How can an antibody grip a small helical surface where acidic and basic side chains sit among exposed aromatic rings and a glycine-rich turn? Charges need partners, rings need cover, and the glycines offer only backbone. The target is an HTH psq-type domain-containing protein from Portunus trituberculatus, and the binder is an antibody Fv.

Target sequence: MAPKRPTPSTPSAAKKRKVLSLAQKMEVIESVEGGVGWTEAAKKFGLHEASVRTIYKARDKIRQSVH

Starting design: VH: QVQLVQSGAEVKKPGASVKVSCKASGYTFIFSWINWVRQAPGQGLEWMGNIYLSSGLTNYNEKFKNRVTMTRDTSTSTVYMELSSLRSEDTAVYYCARLRFDTPDYWGQGTLVTVSS VL: DIVMTQSPDSLAVSLGERATINCKSSQSLDPFFDDNNFLTWYQQKPGQPPKLLIYWASTRASGVPDRFSGSGSGTDFTLTISSLQAEDVAVYYCQNLFRVPFTFGGGTKVEIK

A model of the two together, with the target as the first chain:
Amino acid sequence: MAPKRPTPSTPSAAKKRKVLSLAQKMEVIESVEGGVGWTEAAKKFGLHEASVRTIYKARDKIRQSVH
Amino acid sequence: QVQLVQSGAEVKKPGASVKVSCKASGYTFIFSWINWVRQAPGQGLEWMGNIYLSSGLTNYNEKFKNRVTMTRDTSTSTVYMELSSLRSEDTAVYYCARLRFDTPDYWGQGTLVTVSS
Amino acid sequence: DIVMTQSPDSLAVSLGERATINCKSSQSLDPFFDDNNFLTWYQQKPGQPPKLLIYWASTRASGVPDRFSGSGSGTDFTLTISSLQAEDVAVYYCQNLFRVPFTFGGGTKVEIK
């Protein structure tokens, strides 16, 4: 069994509206597409799960903006 | 158009290592996960892990975690999969693939690795 | 790990008849609860890499004939070939693309009866 990385959840317990940079949005998309799962991605970035879904659904537009 | 071109077939002895390359051409794949999938003769498909070309971040199947290393070279658009401590049951065709569920996928041609005494 | 279970292991179907392949996942592949399922279907012929047939459980990939369709949601998925052709003789796989490891089903070999 692989050891689980401790995740400090206290600073992100109150998931706040946050303006993410394009680079940060790309990291969210990267995590989801790599197979982390959207709940785990939300925890990793201190986001509401709905925000991860929104970012992911907009991934093509976000990729175009990075070009 | 995207092409994934893999290195040639290899014959190895038990205990050795193999490193298979996968070169992407025709598309900038820096924002892509490249997956490695193997298939033993007459058997099904087995996912080994993936690597994100931009960051080099990896996810490995726990079955292979202590024996597999995936690396990349962004300047040549190439990813590598190295499998160490080879056993006869590692004889398989090894594929690299760009798997996305909202665009066409791309598969390399496969690399046969034969492990025999 | 998400276990992908395909049935049957092999299937013999007469030309022009319907072939039905089932795939069950041990966890839901619809994480957004909006009927977007992280499930793909592949066709593989001997000596070739797998070929994408269906993604998002039901969307046909470009160039895939209309006789191929995918259905199902959550944990239960079906690939249907409505009128089997000679060129459809192959092994078919489902794959979880929701969460690593990106596991495959065991495969279903389709043959002409």

All structures and binding effects here are computed estimates that only experiments could confirm. Binder residues are marked VH or VL and numbered sequentially along each chain, while unmarked residues belong to the target. Each candidate is compared with the current lead, initially the starting design, and its mutations carry forward only if it takes over.

What happens with VH F31W + S55D? VH Phe31 in CDR-H1 rests against Met26 and Val66, while VH Ser55 has no steady contact. The pair is disfavored by the calculation. No reliable pose emerges, so neither the larger ring nor the added charge can be singled out.

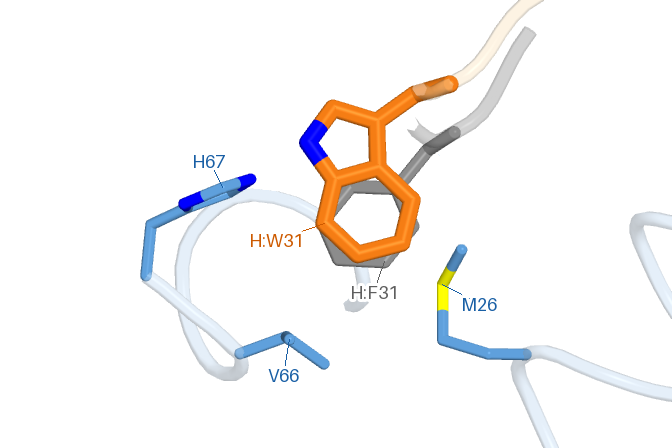
VH F31W near Met26, Val66 and His67, with the old side chain gray, the new one orange and target residues blue. Here and below, any dashes link polar atoms that lie close in one sampled model; a bond that most other predictions lack is treated as absent in the text.

How does VL F98P + F102M fare? In CDR-L3, VL Phe98 lies against Trp38 and VL Phe102 covers Gly34 and Gly35. The calculation disfavors this candidate. Its pose is also uncertain, though losing both rings plausibly removes support around the turn.

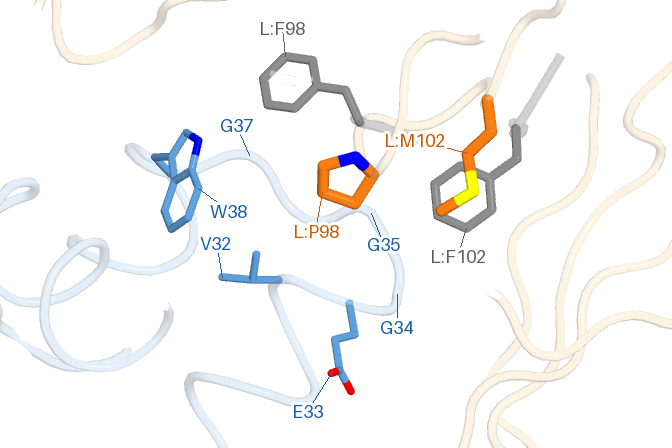
VL F98P + F102M around Gly34, Gly35 and Trp38.

What does VH R100L do? VH Arg100 in CDR-H3 forms salt bridges with Glu33 and Asp60 but sits near the like-charged Arg63. The calculation sees little difference, and the lead stays. Leucine only grazes Glu33, so lost attraction and relieved repulsion may roughly cancel.

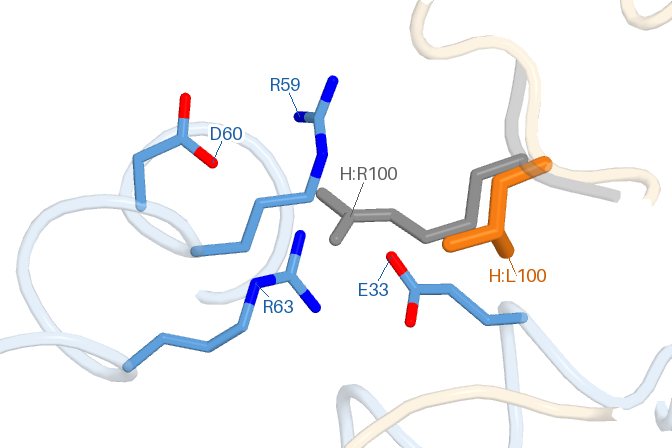
VH R100L near Glu33, Asp60 and Arg63.

What about VH Y52L + VL P31A + VL R99K? VH Tyr52 leans on Glu30, VL Pro31 meets Trp38 through packing and a backbone hydrogen bond, and VL Arg99 pairs with Glu40. This candidate is favored by the calculation and becomes the current lead. The leucine brushes Glu30, the alanine keeps proline's contacts, and the lysine lies lightly by Gly35 and Gly37. VL Phe32 gains Lys57 while VL Phe38 loses Tyr56. The loops may settle differently, but this comparison cannot divide the credit.

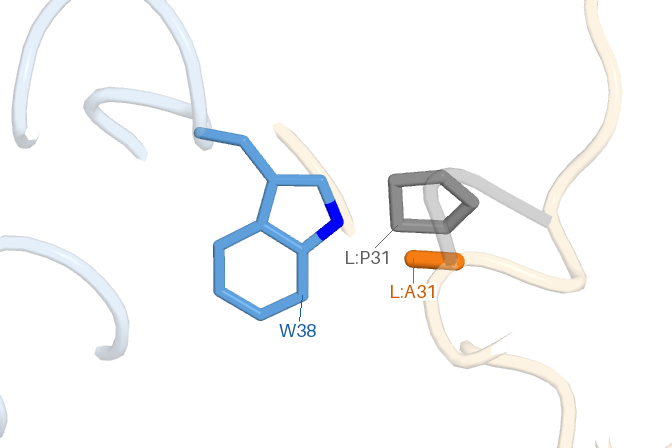
VL P31A beside Trp38.

What comes of VH I30T + L99I? Neither VH Ile30 nor VH Leu99 touches the target steadily. The calculation favors the pair, which carries forward. The new residues make no steady contact either, and both the VL Ala31 hydrogen bond and the VL Phe32 contact with Lys57 disappear. The contacts do not explain the gain.

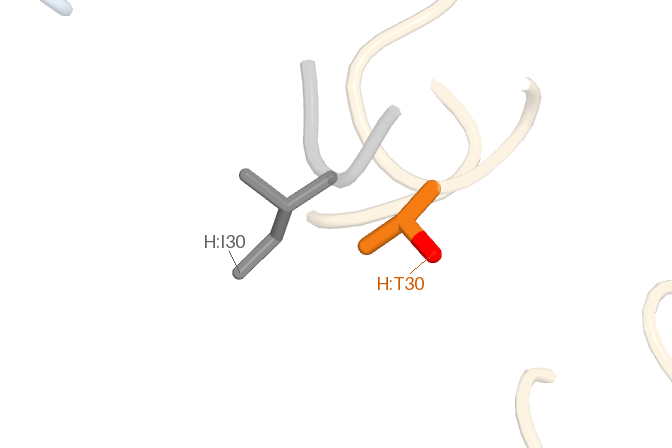
VH I30T, with the old binder laid onto the new pose and no target residue close enough to draw.

How does the reversion VL K99R compare? VL Lys99 skims Gly35, Val36, Gly37 and Glu40. Arginine is disfavored by the calculation, even though it restores the salt bridge to Glu40. That exposed ion pair may not repay the cost of shedding water and fixing a long side chain in place.

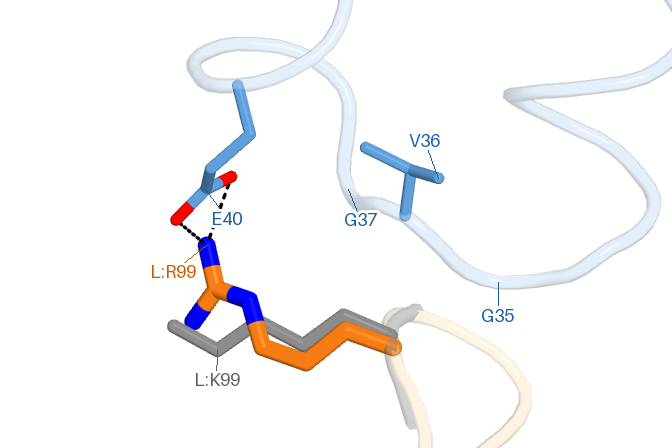
VL K99R beside Gly35, Val36, Gly37 and Glu40.

What follows from VH F101I? VH Phe101 in CDR-H3 contacts Trp38 and Tyr56. Favored by the calculation, this candidate takes the lead. Isoleucine only brushes Tyr56, but VH Arg100 now presses against Glu33 and VL Phe32 regains Lys57. Against that, VH Phe31 leaves Met26 and VH Asp102 nears the like-charged Glu33. The smaller side chain may let its neighbors seat better overall.

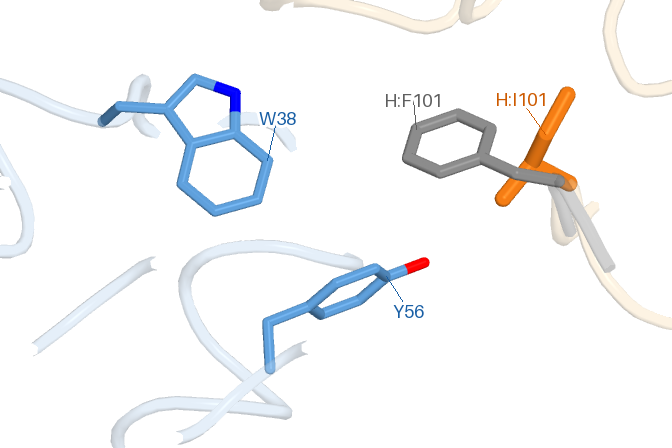
VH F101I near Trp38 and Tyr56.

How does VH R100H + VL F32W + VL F33W turn out? VH Arg100 pairs with Glu33. In CDR-L1, VL Phe32 spans Trp38, Arg53, Tyr56 and Lys57, while VL Phe33 grazes Arg53. The calculation disfavors the combination. Histidine loses the salt bridge, VL Trp32 keeps Trp38 and Arg53, and VL Trp33 lies on Trp38, Tyr56 and Lys57. The patch stays covered, so crowding or the lost charge could be responsible.

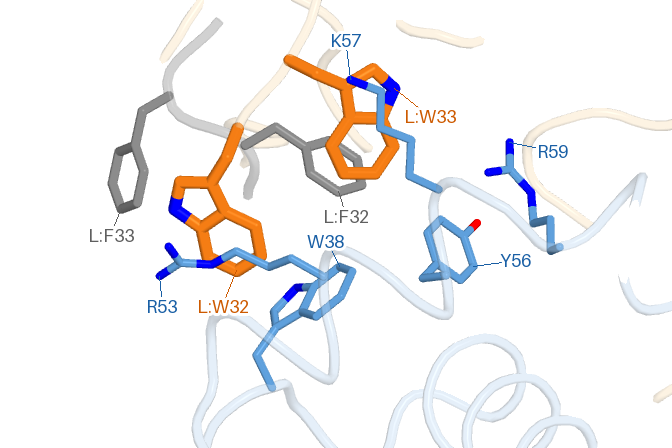
VL F32W + F33W among Trp38, Arg53, Tyr56 and Lys57.

What is the effect of VH F31Y + D102N? VH Phe31 now just reaches Glu30, and VH Asp102 forms salt bridges with Arg59 and Arg63 while lying near Glu33 and Asp60. This pair is strongly disfavored by the calculation. Tyrosine settles against Glu30, and asparagine offers only a hydrogen bond to Arg59. Losing the charge that matches those arginines is the likelier cause, though it is not tested alone.

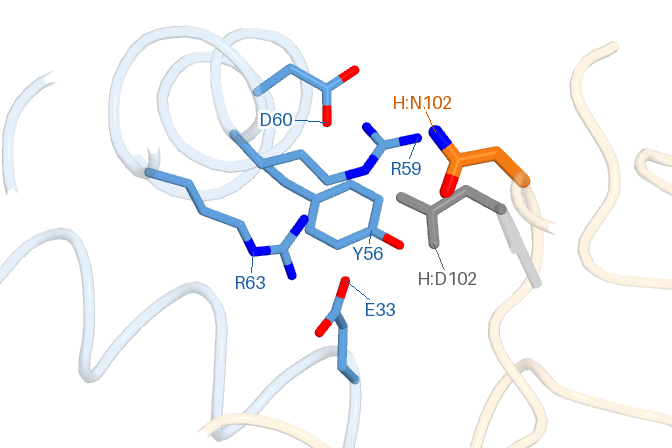
VH D102N near Glu33, Arg59, Asp60 and Arg63.

Where does VL F32N + F33V leave the design? VL Phe32 still covers Trp38, Arg53, Tyr56 and Lys57, with VL Phe33 at the edge by Arg53. The calculation favors this candidate, making it the current lead. The positions trade roles: asparagine touches only Arg53, while valine takes over the whole patch. A compact hydrophobic group probably nests well between the target's rings and the hydrocarbon stems of its basic side chains, although the two mutations share the credit.

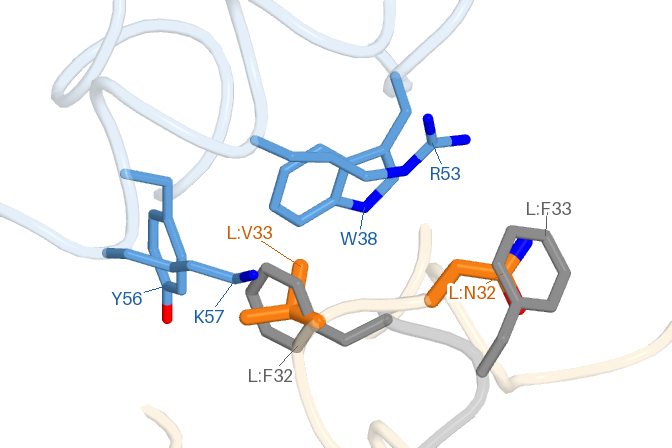
VL F32N + F33V among Trp38, Arg53, Tyr56 and Lys57.

What does VL V33P bring? VL Val33 sits against Trp38, Arg53, Tyr56 and Lys57. The calculation disfavors proline by a wide margin. Of that patch, only Arg53 remains in contact. Proline's constrained backbone probably turns the loop away from the aromatic rings.

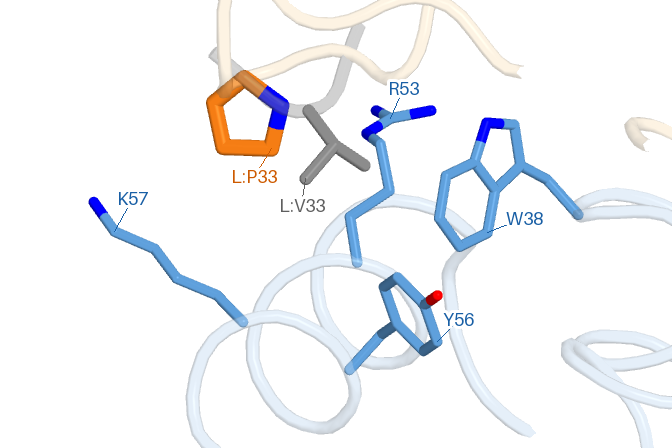
VL V33P near Trp38, Arg53, Tyr56 and Lys57.

And VH N50Q + L52K + S54Y, all in CDR-H2? VH Asn50 hydrogen-bonds to the Gly34 backbone, VH Leu52 rests on Glu30, and VH Ser54 lightly touches Glu30. The set is heavily disfavored by the calculation. Lysine gains salt bridges to Glu27 and Glu30, but glutamine merely touches Gly34 and tyrosine finds no steady partner. VH Asn59 also loses its bond to Gly34, VH Trp33 its packing on Glu30, and VH Phe31 its contact with His67. The new ion pairs seem a poor exchange for that close fit.

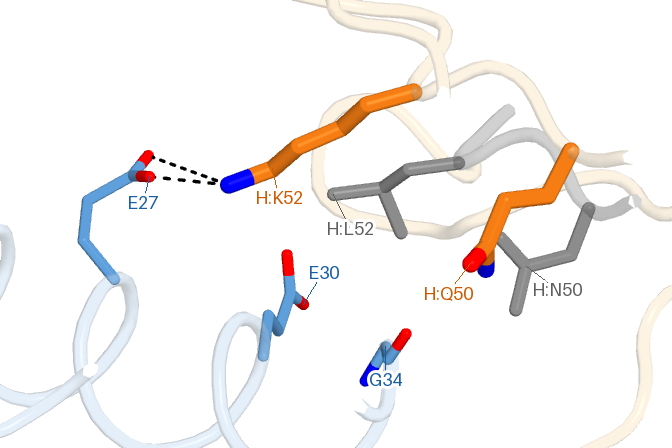
VH L52K + N50Q near Glu27, Glu30 and Gly34.

How is VL A31Q + V33Y judged? VL Ala31 touches Trp38, and VL Val33 fills the patch from Trp38 to Lys57. The calculation disfavors these mutations. Glutamine keeps the Trp38 contact and adds a backbone hydrogen bond to it. Tyrosine holds Tyr56 and Lys57 and bonds to Arg59, but gives up Trp38 and Arg53. The added bonds may not make up for poorer nesting.

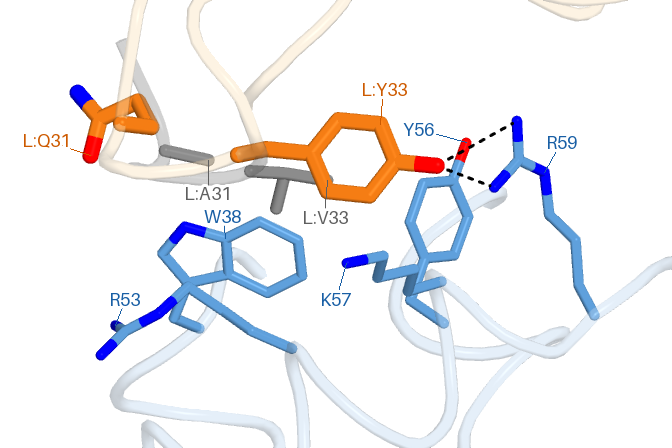
VL V33Y + A31Q among Trp38, Arg53, Tyr56, Lys57 and Arg59.

What results from VH F31T + VL W56L + VL F102K? The original rings contact His67, Tyr56 and the Gly34–Gly35 turn, respectively. This candidate is sharply disfavored by the calculation. Threonine just reaches Glu30, leucine has no steady contact, and lysine hydrogen-bonds to the Glu33 backbone. VH Ile101 gains a hold on Glu33, but VH Arg100 loses its salt bridge and VL Val33 leaves Tyr56. Removing so much aromatic surface probably loosens the fit.

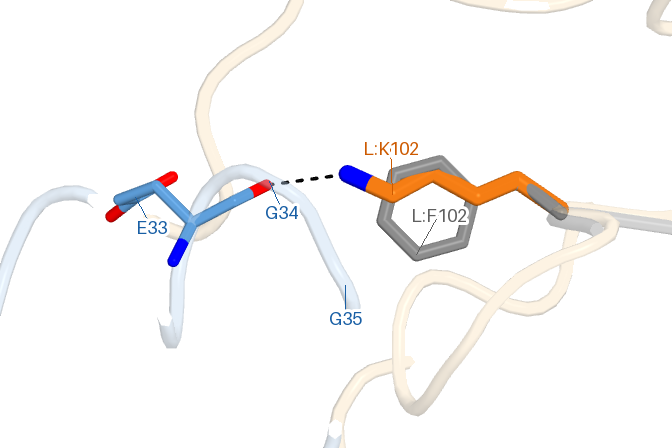
VL F102K beside Glu33, Gly34 and Gly35.

What happens with VH L52N + VH R100G + VL F98N? VH Leu52 lies on Glu30, VH Arg100 pairs with Glu33, and VL Phe98 contacts Trp38. The calculation strongly disfavors the trio. The asparagines only skim Glu30 and Trp38, and glycine makes no steady contact. Thinner packing across the site is a plausible cause.

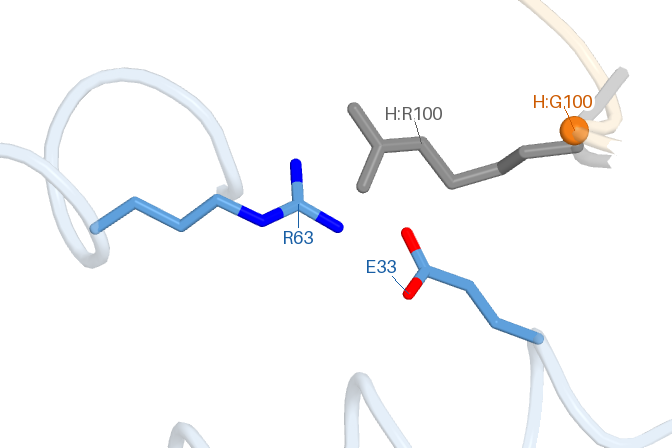
VH R100G near Glu33 and Arg63.

How does VL D34N compare? VL Asp34 starts out salt-bridged to Arg53 and Lys57, but in the current lead it only grazes Lys57. The calculation is essentially indifferent, so aspartate stays. Asparagine makes the same light contact, suggesting that this charge now contributes little.

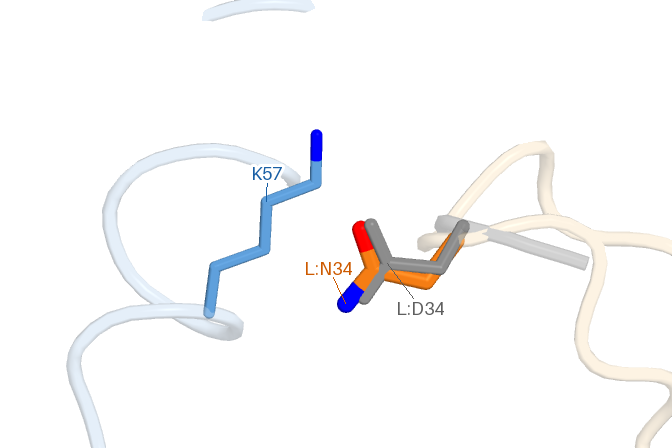
VL D34N beside Lys57.

What about VH L52W + VL F102E? VH Leu52 rests on Glu30, and VL Phe102 covers Gly34 and Gly35. The pair is greatly disfavored by the calculation. The binder adopts a different pose, with neither new residue in steady contact. Extra bulk at Glu30, or an acid placed near the turn's backbone carbonyls, could upset the original arrangement.

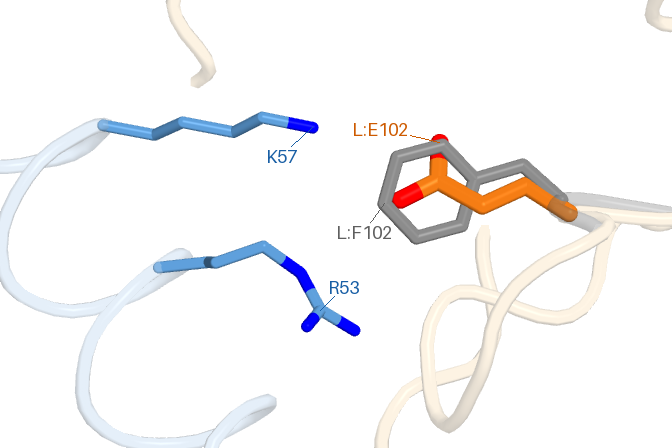
VL F102E with Arg53 and Lys57, the old binder laid onto the new pose.

What does VL F98N do alone? VL Phe98 lies against Trp38. The calculation disfavors asparagine here. It only brushes Gly35, Gly37 and Trp38, while VL Ala31 loses Trp38 and VL Val33 loses both Trp38 and Tyr56. The phenylalanine ring appears to supply its own contact and also help keep CDR-L1 seated.

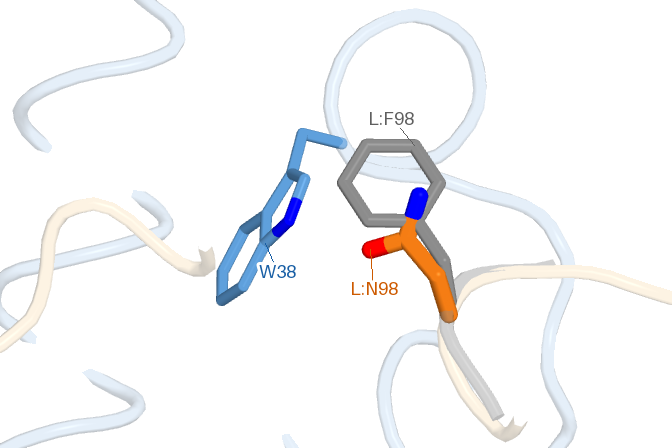
VL F98N beside Trp38.

The best design is the lead established by VL F32N + F33V. It carries VH I30T + Y52L + L99I + F101I and VL P31A + F32N + F33V + R99K. The calculation favors it strongly over the start, and its predicted interface is confident.

Final design: VH: QVQLVQSGAEVKKPGASVKVSCKASGYTFTFSWINWVRQAPGQGLEWMGNILLSSGLTNYNEKFKNRVTMTRDTSTSTVYMELSSLRSEDTAVYYCARIRIDTPDYWGQGTLVTVSS VL: DIVMTQSPDSLAVSLGERATINCKSSQSLDANVDDNNFLTWYQQKPGQPPKLLIYWASTRASGVPDRFSGSGSGTDFTLTISSLQAEDVAVYYCQNLFKVPFTFGGGTKVEIK

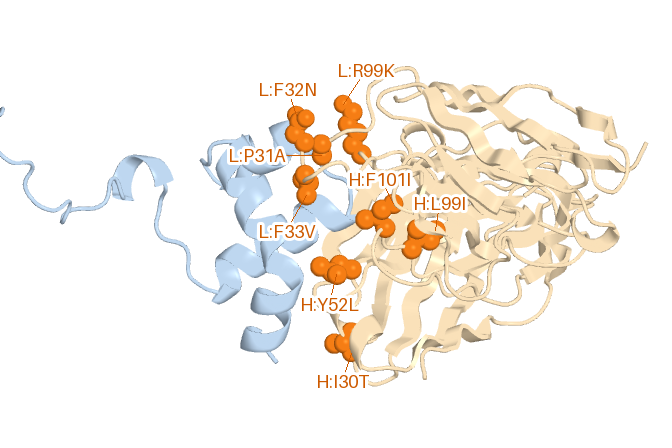
The whole final complex, with the target pale blue, the binder pale orange and side chains that differ from the start as orange spheres.

So what does this target want from a binder? Around Trp38 and Tyr56, the predictions favor hydrophobic cover of the right shape: compact VL Val33 beside VL Asn32, an aromatic ring at VL Phe98, and isoleucine over phenylalanine at VH position 101. VL Phe38 and VL Trp56 complete that cover in the model.

Along Glu30 to Gly35, the favored designs keep VH Trp33, VH Leu52 and VL Phe102 for packing, with VH Asn50, VH Asn59 and the VL Val100 backbone hydrogen-bonding to the target's backbone. They also keep the acidic VH Asp102 facing Arg59 and Arg63. Support for these positions comes from modelled contacts and combined mutations, so their individual worth is less certain.

The predictions argue against proline at VL position 33, arginine in place of VL Lys99, and polar replacements for the CDR-L3 rings. Across this site, they tend to favor close packing and backbone hydrogen bonds over extra bulk or additional exposed salt bridges.